# Substitutions in a minibinder against a Tremellales phospholipase/carboxylesterase/thioesterase

A leucine set between two glycines on a loop marked the binding site on the target, a phospholipase/carboxylesterase/thioesterase domain-containing protein from Tremellales. Neighbouring loops added aromatic rings, prolines and several acidic side chains. The binder was a helical miniprotein of 69 residues.

Target sequence: MTSLNLRPVPSSSSSSSSSSKPIPSPSLLKPWDFSYHPSPDGCDKNLLIMLHGLGDSKAPFFDLGKQLNLPSTAVLSLSAPDPIPLMDHPSFSWYPTFTPTYDPLPLDAQNPTTHIPKLRKLIQTLISKEVGWTLRDIHLFGFGQGGTTALEVGLSIHQNPISQEVDGDRRLGSIISICASLLTHPTSTLNIQTPLCYFTRHSPQSAIHQKSVTILKRAYKDVEVIHGSGGGGAEAMPRNKEEWYGIMKFWGQVLGRKDEGWKGEGEVYEVIR

Starting binder sequence: GKITLDEFLEIISGSRYEAIQMVTYITKYFKAKGDPETALKRVKEVFDMYGVSEEESDEYLEALDELLN

Computed backbone of the complex, before any changes:
């Protein structure tokens, strides 16, 4: 089956060069359990960090990231730090949904910031001189709990810059949140500059959708909302080309090119079938 | 007939991914502990959190009770 791809929009810029980032060793990114795949074209211009949903692990999202085959984009898939015992597959969570005695936590008692300090440290390592990424190179993709966590990272960096030496930019390259909104509710408009794509299967008229979008727009300046077909609000990954098209188009607008002379605004890549 | 955990999870899967994960964890934890009554209570709490109707919740809890016995 043909898949969706991104192709660079033609440019008059003259020079380009290939450059790769160091492949991270386990000790470099400790204590993270991760999988890393360098860009398919040998130019590590973008880093896509994958954050899985509750009860999952790095492995399925690593496979997805490789299958997406995004141009000049390396993939870093993380397992969340909190193991879930007694499962027949590796299972992890980003923040507690139960007390230690397995009482369910209501949504307003769930603290999505549990591991934000660890994610901030990870990003600080990635943007260090030793590794060489910039904040604008880093793109987050999260589903469910992982989507909420990605949104909370974007909020945290906006409010408290990671490094004063690299400060001047309080935004990531982009965030995609699949079926998840912020659990931290801002009391004022924050104008976070990180481009945000929010994928949902709730109808535009539903109260859940309206609340989720209101919270997101209070935090993030620009929110692209993509409505998945069918499912009646089902929390699931995009299933087909039609559902992926908007996400691929969003990436076509926000991913950097290996051609360092490209400085224009607007669409950087075009979607091809 | 008695259903498997996977079949039960498929029956309830149309609502929310996170609710299904929580039901799975509760069920496995309290089954291993030998305490199926607590599993049912916690699963009911999850259904209430995610707005499962009382009629559907009662049906799902009856199916889960059969699975746990």
């Amino acid at each position: 089956m043909t898949s969706l791809n991104l192709r660079p929009v033609p440019s008059s810029s003259s020079s380009s060069s290939s450059s790769s980032k160091p492949i991270p060793s386990p000790s470099l990114l400790k204590p993270w359990d991760f999988s890393y795949h360098p860009s398919p074209d040998g130019c590590d211009k973008n880093l896509l960090i994958m954050l899985h949903g509750l009860g999952d692990s790095k492995a399925p999202f690593f496979d997805l990231g490789k299958q997406l085959n995004l141009p000049s984009t390396a993939v870093l898939s993380l397992s969340a730090p909190d193991p879930i015992p007694l499962m027949d597959h590796p299972s992890f969570s980003w923040y507690p949904t139960f007390t230690p005695t397995y009482d369910p936590l209501p949504l307003d008692a769930q603290n999505p910031t549990t591991h934000i300090p660890k994610l901030r440290k990870l990003i600080q390592t990635l943007i260090s001189k030793e590794v060489g990424w910039t904040l604008r190179d880093i793109h987050l993709f999260g589903f469910g709990q992982g989507g909420t966590t990605a949104l909370e990272v974007g909020l945290s960096i906006h409010q408290n810059p990671i490094s004063q030496e690299v400060d001047g930019d309080r935004r990531l390259g982009s965030i995609i949140s699949i079926c998840a909104s912020l659990l931290t509710h801002p009391t004022s408009t924050l104008n976070i500059q990180t481009p945000l794509c929010y994928f949902t299967r709730h109808s535009p008229q539903s109260a859940i959708h309206q609340k989720s979008v209101t919270i997101l727009k209070r935090a993030y300046k620009d929110v692209e909302v993509i409505h998945g077909s069918g499912g009646g609000g089902a929390e699931a990954m995009p299933r087909n080309k039609e559902e992926w098209y908007g996400i691929m188009k969003f990436w076509g607008q926000v991913l950097g090119r290996k051609d360092e002379g490209w400085k224009g605004e607007g669409e950087v890549y075009e979607v091809i079938r | 007939g008695k259903i498997t955990l996977d079949e039960f999870l498929e029956i309830i899967s149309g609502s929310r991914y996170e609710a299904i994960q929580m039901v799975t964890y509760i069920t496995k934890y309290f089954k291993a502990k030998g305490d199926p009554e607590t599993a049912l209570k916690r699963v009911k709490e999850v259904f209430d959190m995610y707005g499962v109707s009382e009629e559907e919740s009662d049906e799902y809890l009856e199916a889960l009770d059969e699975l746990l016995n």

At the start, the binder's second helix lay across target Leu54, Met87 and Phe98, while its third helix met the target loop running from Tyr102 to Pro106. Each trial made one substitution in the working design, meaning the best design up to that point, and was compared with it. All structures and binding changes came from a computational model's assessment of each variant's interface, and none was measured.

## Trial 1: Tyr29 to His

Changing Tyr29 to His, in the binder's second helix, was predicted to be neutral. The tyrosine had rested against target Leu86 and Tyr102. The smaller histidine ring kept only Tyr102, while binder Lys28 gained a contact with target Met87. The tyrosine's reach to Leu86 appeared dispensable, but with nothing gained the substitution was not kept.

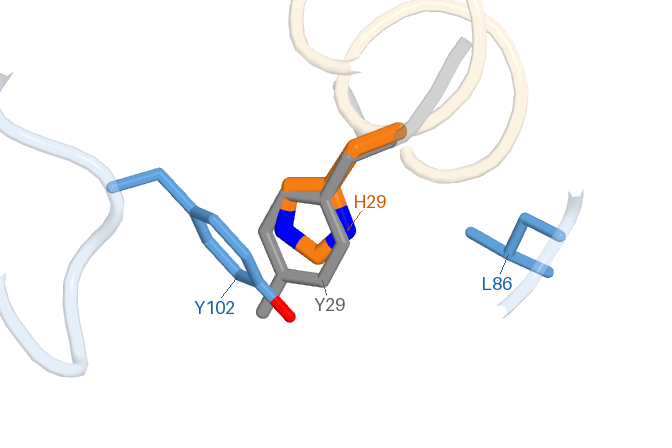
Binder Tyr29 to His is shown near target Leu86 and Tyr102, with the old side chain in gray, the new one in orange and target residues in blue. Here and below, any dashes link polar atoms that lie close in one sampled model; only those that persist from model to model count as bonds in the text.

## Trial 2: Val46 to Leu

The variant carrying Val46 to Leu, in the third helix, ranked lower. Valine had sat against target Pro104. The variant could not be placed reliably on the target, so no new contacts were available to explain the decline. Valine stayed.

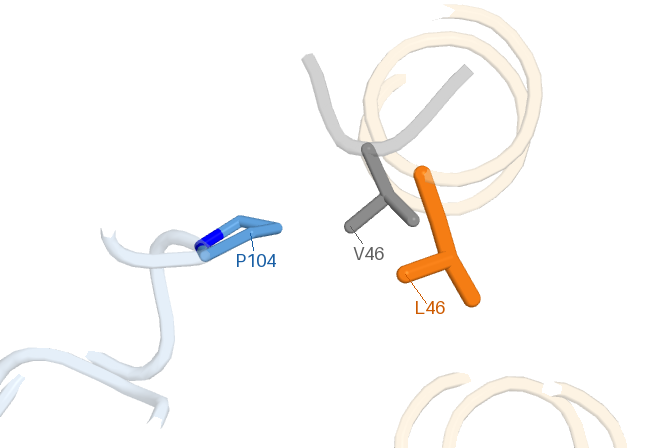
Binder Val46 to Leu is shown with target Pro104.

## Trial 3: Tyr25 to Ile

With Tyr25 to Ile, in the second helix, the design was expected to be a much stronger binder. Tyrosine had lain among target Leu54, Ile84, Met87 and Phe98 and formed a hydrogen bond to the backbone of Gly55. Isoleucine gave up that bond, kept the hydrophobic contacts and also reached target Tyr102. Elsewhere, binder Lys28 met target Met87, and binder Glu18 lost contact with target Leu54.

A compact, branched hydrocarbon probably fitted this largely nonpolar patch better than a long ring with a polar tip. A hydrogen bond need not be a net gain, since its partners must first give up their bonds to water. This variant became the working design.

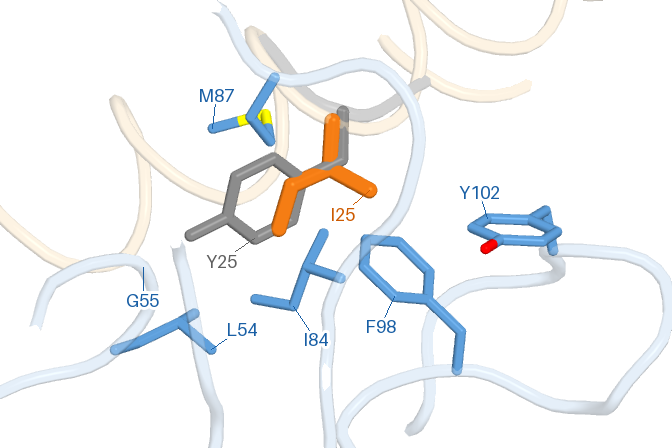
Binder Tyr25 to Ile is shown among target Leu54, Gly55, Ile84, Met87, Phe98 and Tyr102.

## Trial 4: Tyr29 to His

Repeated with Ile25 in place, Tyr29 to His ranked about level with the working design. Here the tyrosine touched only target Tyr102, and histidine did the same. Either ring seemed an adequate partner for that aromatic side chain, and tyrosine was retained.

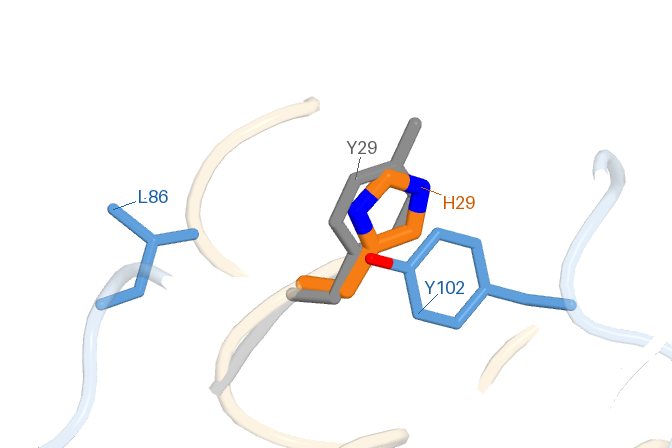
Binder Tyr29 to His is shown beside target Leu86 and Tyr102.

## Trial 5: Tyr17 to Arg

Tyr17 to Arg, at the start of the second helix, was expected to hurt binding. Tyrosine had fitted against target Gly53, Phe143 and Glu235 and hydrogen-bonded to the backbone of Leu54. Arginine kept Phe143 and a backbone link to Glu235, and it formed a salt bridge with target Asp56, but it lost the tyrosine's other contacts.

Binder Ile25 also parted from target Leu54, while binder Glu18 met that leucine and came near the like charge of target Glu235. The salt bridge apparently could not make up for the ring's fit and these shifts, so Tyr17 remained.

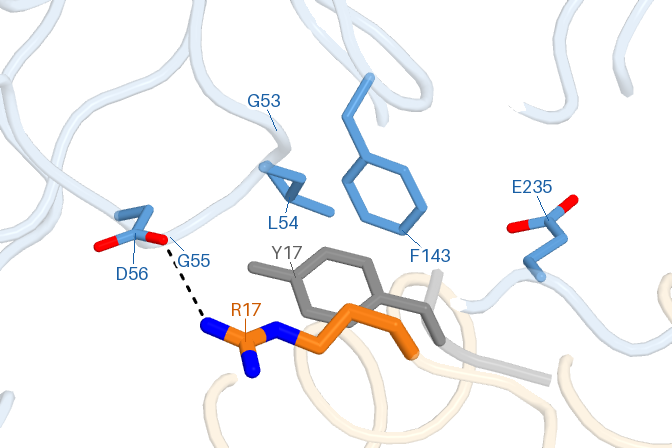
Binder Tyr17 to Arg is shown with target Gly53, Leu54, Asp56, Phe143 and Glu235.

## Trial 6: Glu45 to Val

Little change in binding was predicted for Glu45 to Val in the third helix. Glutamate had touched target Pro104 while lying close to the negative charge of Asp103. Valine removed that pairing of like charges and kept the proline contact, although binder Met49 lost its own contact with the proline. The repulsion may have been mild, or its relief offset by the lost packing. The substitution was not adopted.

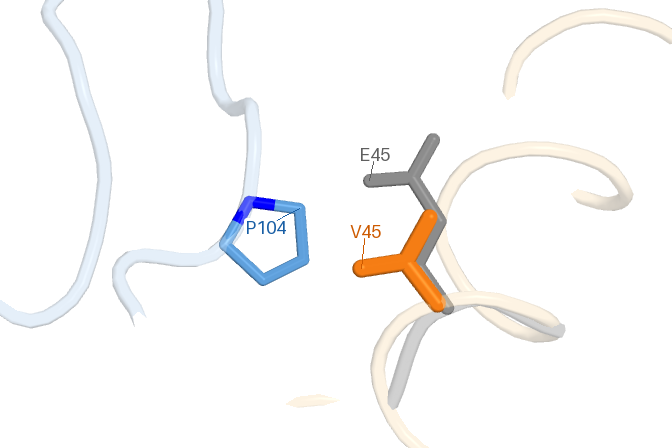
Binder Glu45 to Val is shown next to target Pro104.

## Trial 7: Arg42 to His

Arg42 to His, also in the third helix, was predicted to be neutral. Arginine had formed a salt bridge with target Asp103 and a hydrogen bond to the backbone of Tyr102, while lying along Asp103 and Pro104. Histidine kept that packing and hydrogen-bonded to Asp103, which may have compensated for the lost polar links. Binder Glu45 no longer lay close to target Asp103, and binder Met49 left target Pro104. The working design kept arginine.

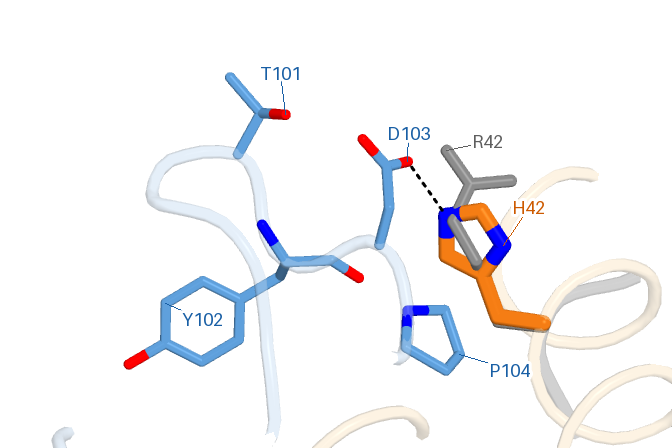
Binder Arg42 to His is shown with target Thr101, Tyr102, Asp103 and Pro104.

## Trial 8: Ser15 to Asn

Ser15 to Asn, in the loop before the second helix, left the ranking essentially unchanged. Both residues touched target Ala234 and made a hydrogen bond from their own backbone to that of target Glu235. A main-chain bond needs no particular side chain, which probably explained the tolerance. Serine was retained.

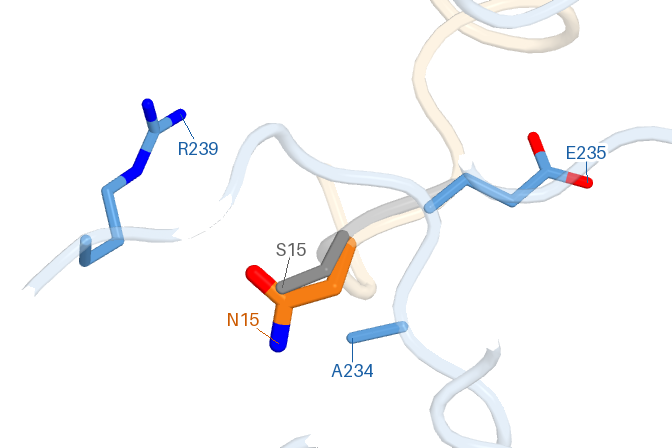
Binder Ser15 to Asn is shown near target Ala234, Glu235 and Arg239.

## Trial 9: Glu18 to His

In the second helix, Glu18 to His was predicted to be deleterious. Glutamate had accepted a hydrogen bond from the backbone of target Gln145, whereas histidine leaned against target Glu235 instead. Binder Ser15 lost its links to target Ala234 and Glu235, and binder Tyr17 lost target Gly53.

Farther along, binder Tyr29 gained target Pro85 and Leu86, and binder Lys33 also reached Leu86. These gains seemed too little to offset the loosening near the start of the helix, and the variant was set aside.

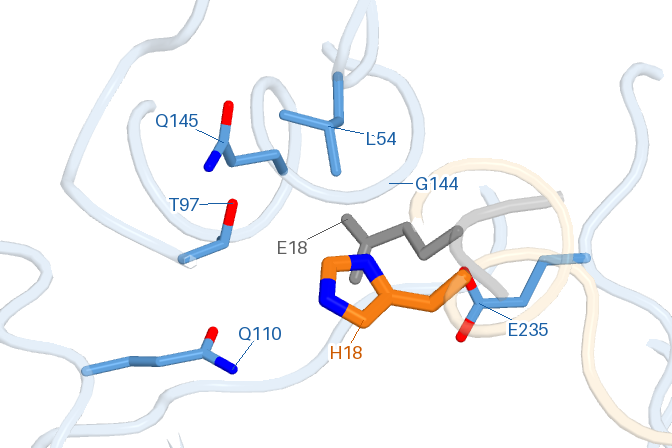
Binder Glu18 to His is shown with target residues including Leu54, Gly144, Gln145 and Glu235.

## Trial 10: Met49 to Leu

The design with Met49 to Leu, in the third helix, was expected to bind about as well as the working design. Methionine had spanned target Pro104, Leu105 and Pro106. The shorter leucine reached only the prolines, and binder Arg42 lost contact with target Pro104. Either hydrophobic side chain appeared to cover this loop adequately, and methionine stayed.

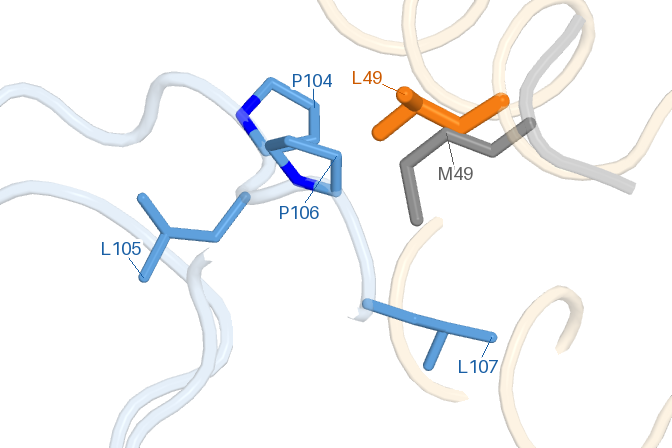
Binder Met49 to Leu is shown along target Pro104, Leu105, Pro106 and Leu107.

## Trial 11: Arg42 to Val

Arg42 to Val gave a design expected to be a weaker binder. Valine touched target Pro104 but could make neither the salt bridge to Asp103 nor the hydrogen bond to Tyr102. Across the interface, binder Ser15 lost target Ala234 and Glu235, and binder Glu18 lost its bond to target Gln145. Set beside the neutral histidine result, this suggested that position 42 needed a polar group able to engage target Asp103. Valine was not carried forward.

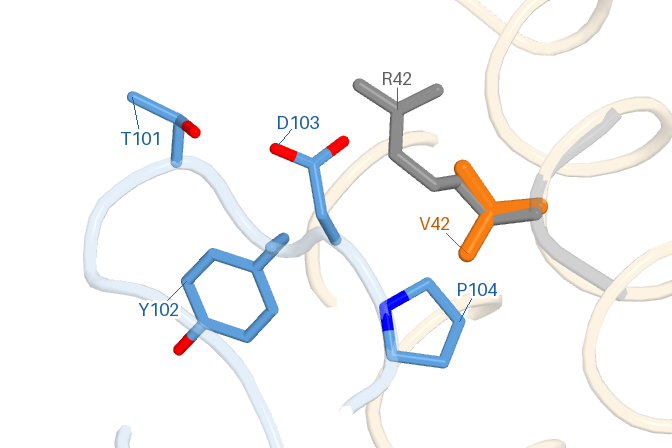
Binder Arg42 to Val is shown beside target Thr101, Tyr102, Asp103 and Pro104.

## Trial 12: Arg42 to Lys

Arg42 to Lys was expected neither to help nor to hurt. Lysine preserved the salt bridge with target Asp103 and touched Tyr102 without bonding to its backbone. Arginine, histidine and lysine thus all offered Asp103 a polar partner, which seemed to matter more than the backbone bond unique to arginine. The working design was unchanged.

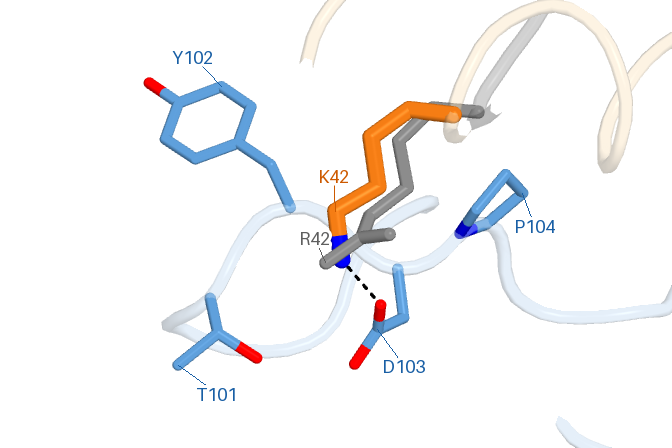
Binder Arg42 to Lys is shown near target Thr101, Tyr102, Asp103 and Pro104.

## Trial 13: Gln21 to Ala

The variant with Gln21 to Ala, in the second helix, ranked far lower. In the working design, glutamine lay against target Leu54 and hydrogen-bonded to its backbone. Alanine still touched the leucine but had no amide to make the bond. Binder Tyr17 also lost target Gly53 and its backbone bond to target Glu235, and binder Met22 lost target Thr97. Glutamine probably helped to seat this whole stretch of helix, and it was kept.

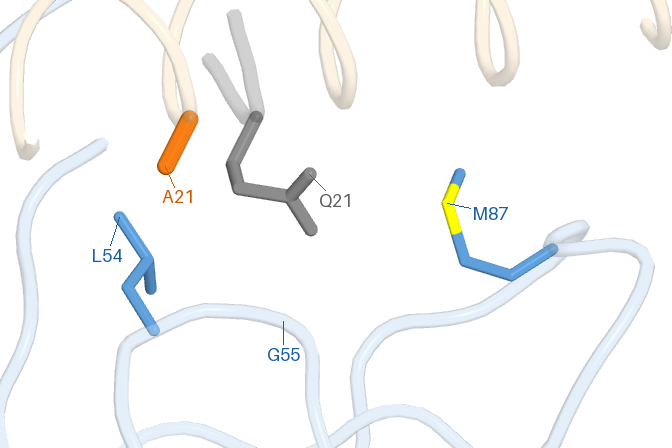
Binder Gln21 to Ala is shown with target Leu54, Gly55 and Met87.

## Trial 14: Ile26 to Met

Ile26 to Met, in the second helix, was expected to hurt. Isoleucine had contacted target Phe98, and methionine kept that contact while extending to target Pro104. Binder Ser15 lost target Ala234, and binder Glu45 drew away from target Asp103. These contacts did not clearly explain the result, although ordering a more flexible side chain may have carried a cost. Isoleucine remained.

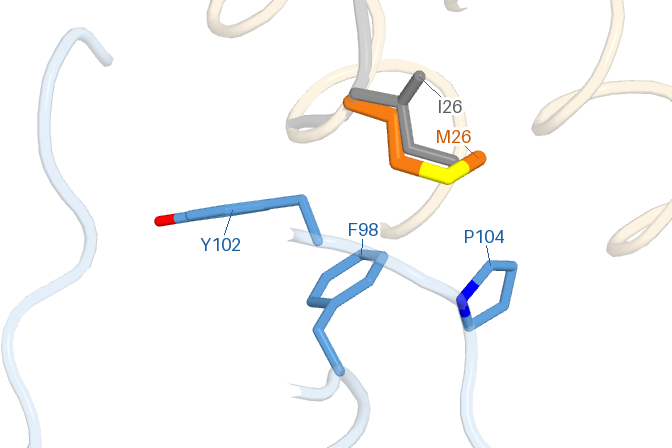
Binder Ile26 to Met is shown among target Phe98, Tyr102 and Pro104.

## Trial 15: Val46 to Leu

Tested with Ile25 present, Val46 to Leu again ranked lower. Leucine met target Pro104 just as valine had. Binder Tyr29 gained target Leu86, but binder Thr24 lost target Met87, and binder Ser15 lost target Ala234 and Glu235. The extra bulk may have nudged the binder out of position, so the smaller valine appeared the better fit. It stayed in the working design.

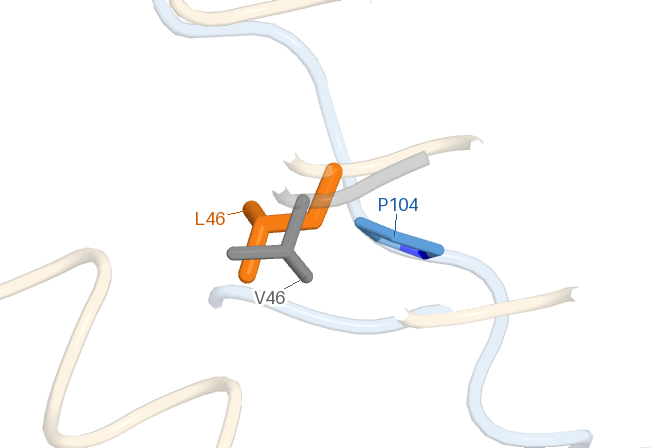
Binder Val46 to Leu is shown beside target Pro104.

## Trial 16: Glu18 to Asp

Glu18 to Asp was predicted to be strongly deleterious. Aspartate, with the same charge on a chain one carbon shorter, lost the hydrogen bond to the backbone of target Gln145 and only grazed that residue and Leu54. Binder Tyr17 also came away from target Glu235, and binder Ser15 from target Ala234. Together with the histidine result, this suggested that the position depended on glutamate's reach and shape, with charge alone insufficient. Glutamate was retained.

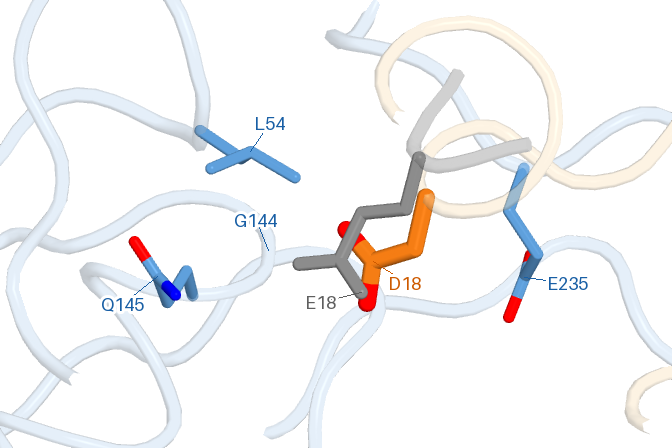
Binder Glu18 to Asp is shown with target Leu54, Gly144, Gln145 and Glu235.

## Trial 17: Arg16 to Asn

Arg16 to Asn, in the loop before the second helix, was predicted to be strongly beneficial. Despite its opposite charge, arginine had made only glancing contact with target Glu235. Asparagine settled against that residue and hydrogen-bonded to its backbone.

Binder Ser15 released target Ala234 and Glu235, the backbone of binder Tyr17 now bonded to the main chain of Glu235, and binder Glu18 regained target Leu54. The short amide probably let the binder loop pair more snugly with the target backbone. The substitution was carried forward.

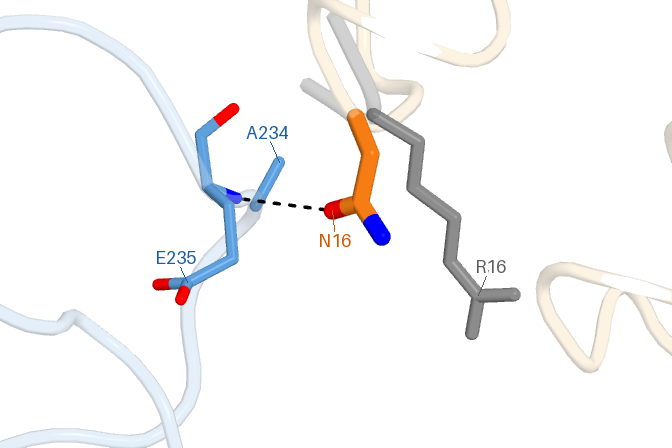
Binder Arg16 to Asn is shown near target Ala234 and Glu235.

## The design with Tyr25 to Ile and Arg16 to Asn

The best design of the series combined Tyr25 to Ile with Arg16 to Asn. It ranked far higher than the starting design, and its interface was predicted with confidence.

Final binder sequence: GKITLDEFLEIISGSNYEAIQMVTIITKYFKAKGDPETALKRVKEVFDMYGVSEEESDEYLEALDELLN

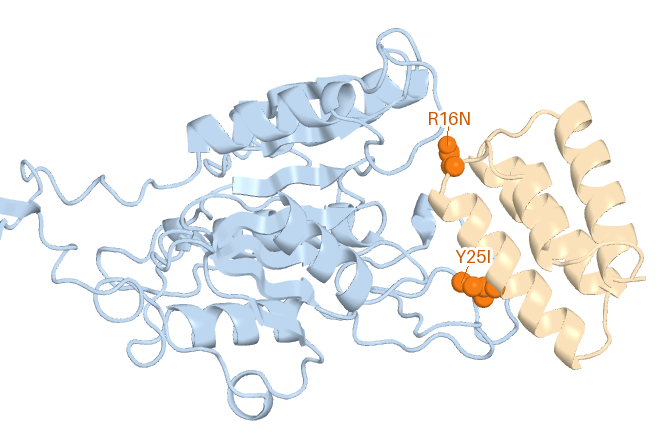
The whole final complex is shown with the target in pale blue, the binder in pale orange and the changed side chains, Asn16 and Ile25, as orange spheres.

## What the predictions favored for this target

Around the start of the binder's second helix, the predictions favored side chains able to hydrogen-bond to the target's backbone: Asn16 to target Glu235, Tyr17 to target Leu54, and Gln21 to target Leu54 and Gly55. Glutamate was preferred at binder position 18, although its bond to target Gln145 was absent from the final model, leaving the reason uncertain.

In the hydrophobic centre, they favored compact, branched side chains: binder Ile25 in the patch around target Leu54 and Met87, binder Ile26 against target Phe98, and binder Val46 against target Pro104. Binder position 42 called for a polar partner for target Asp103, with arginine, lysine and histidine about equal. Binder positions 15, 29, 45 and 49 tolerated the one alternative tried at each.

The predictions argued against shortening binder Glu18 or Gln21, placing histidine at 18, trading the Tyr17 ring for arginine, lengthening Ile26 or Val46, and putting nonpolar valine at 42. Although the site carried several acidic residues, arginine was the poorer choice at both binder positions 16 and 17, suggesting that close fit and backbone hydrogen bonds counted for more there than opposite charge.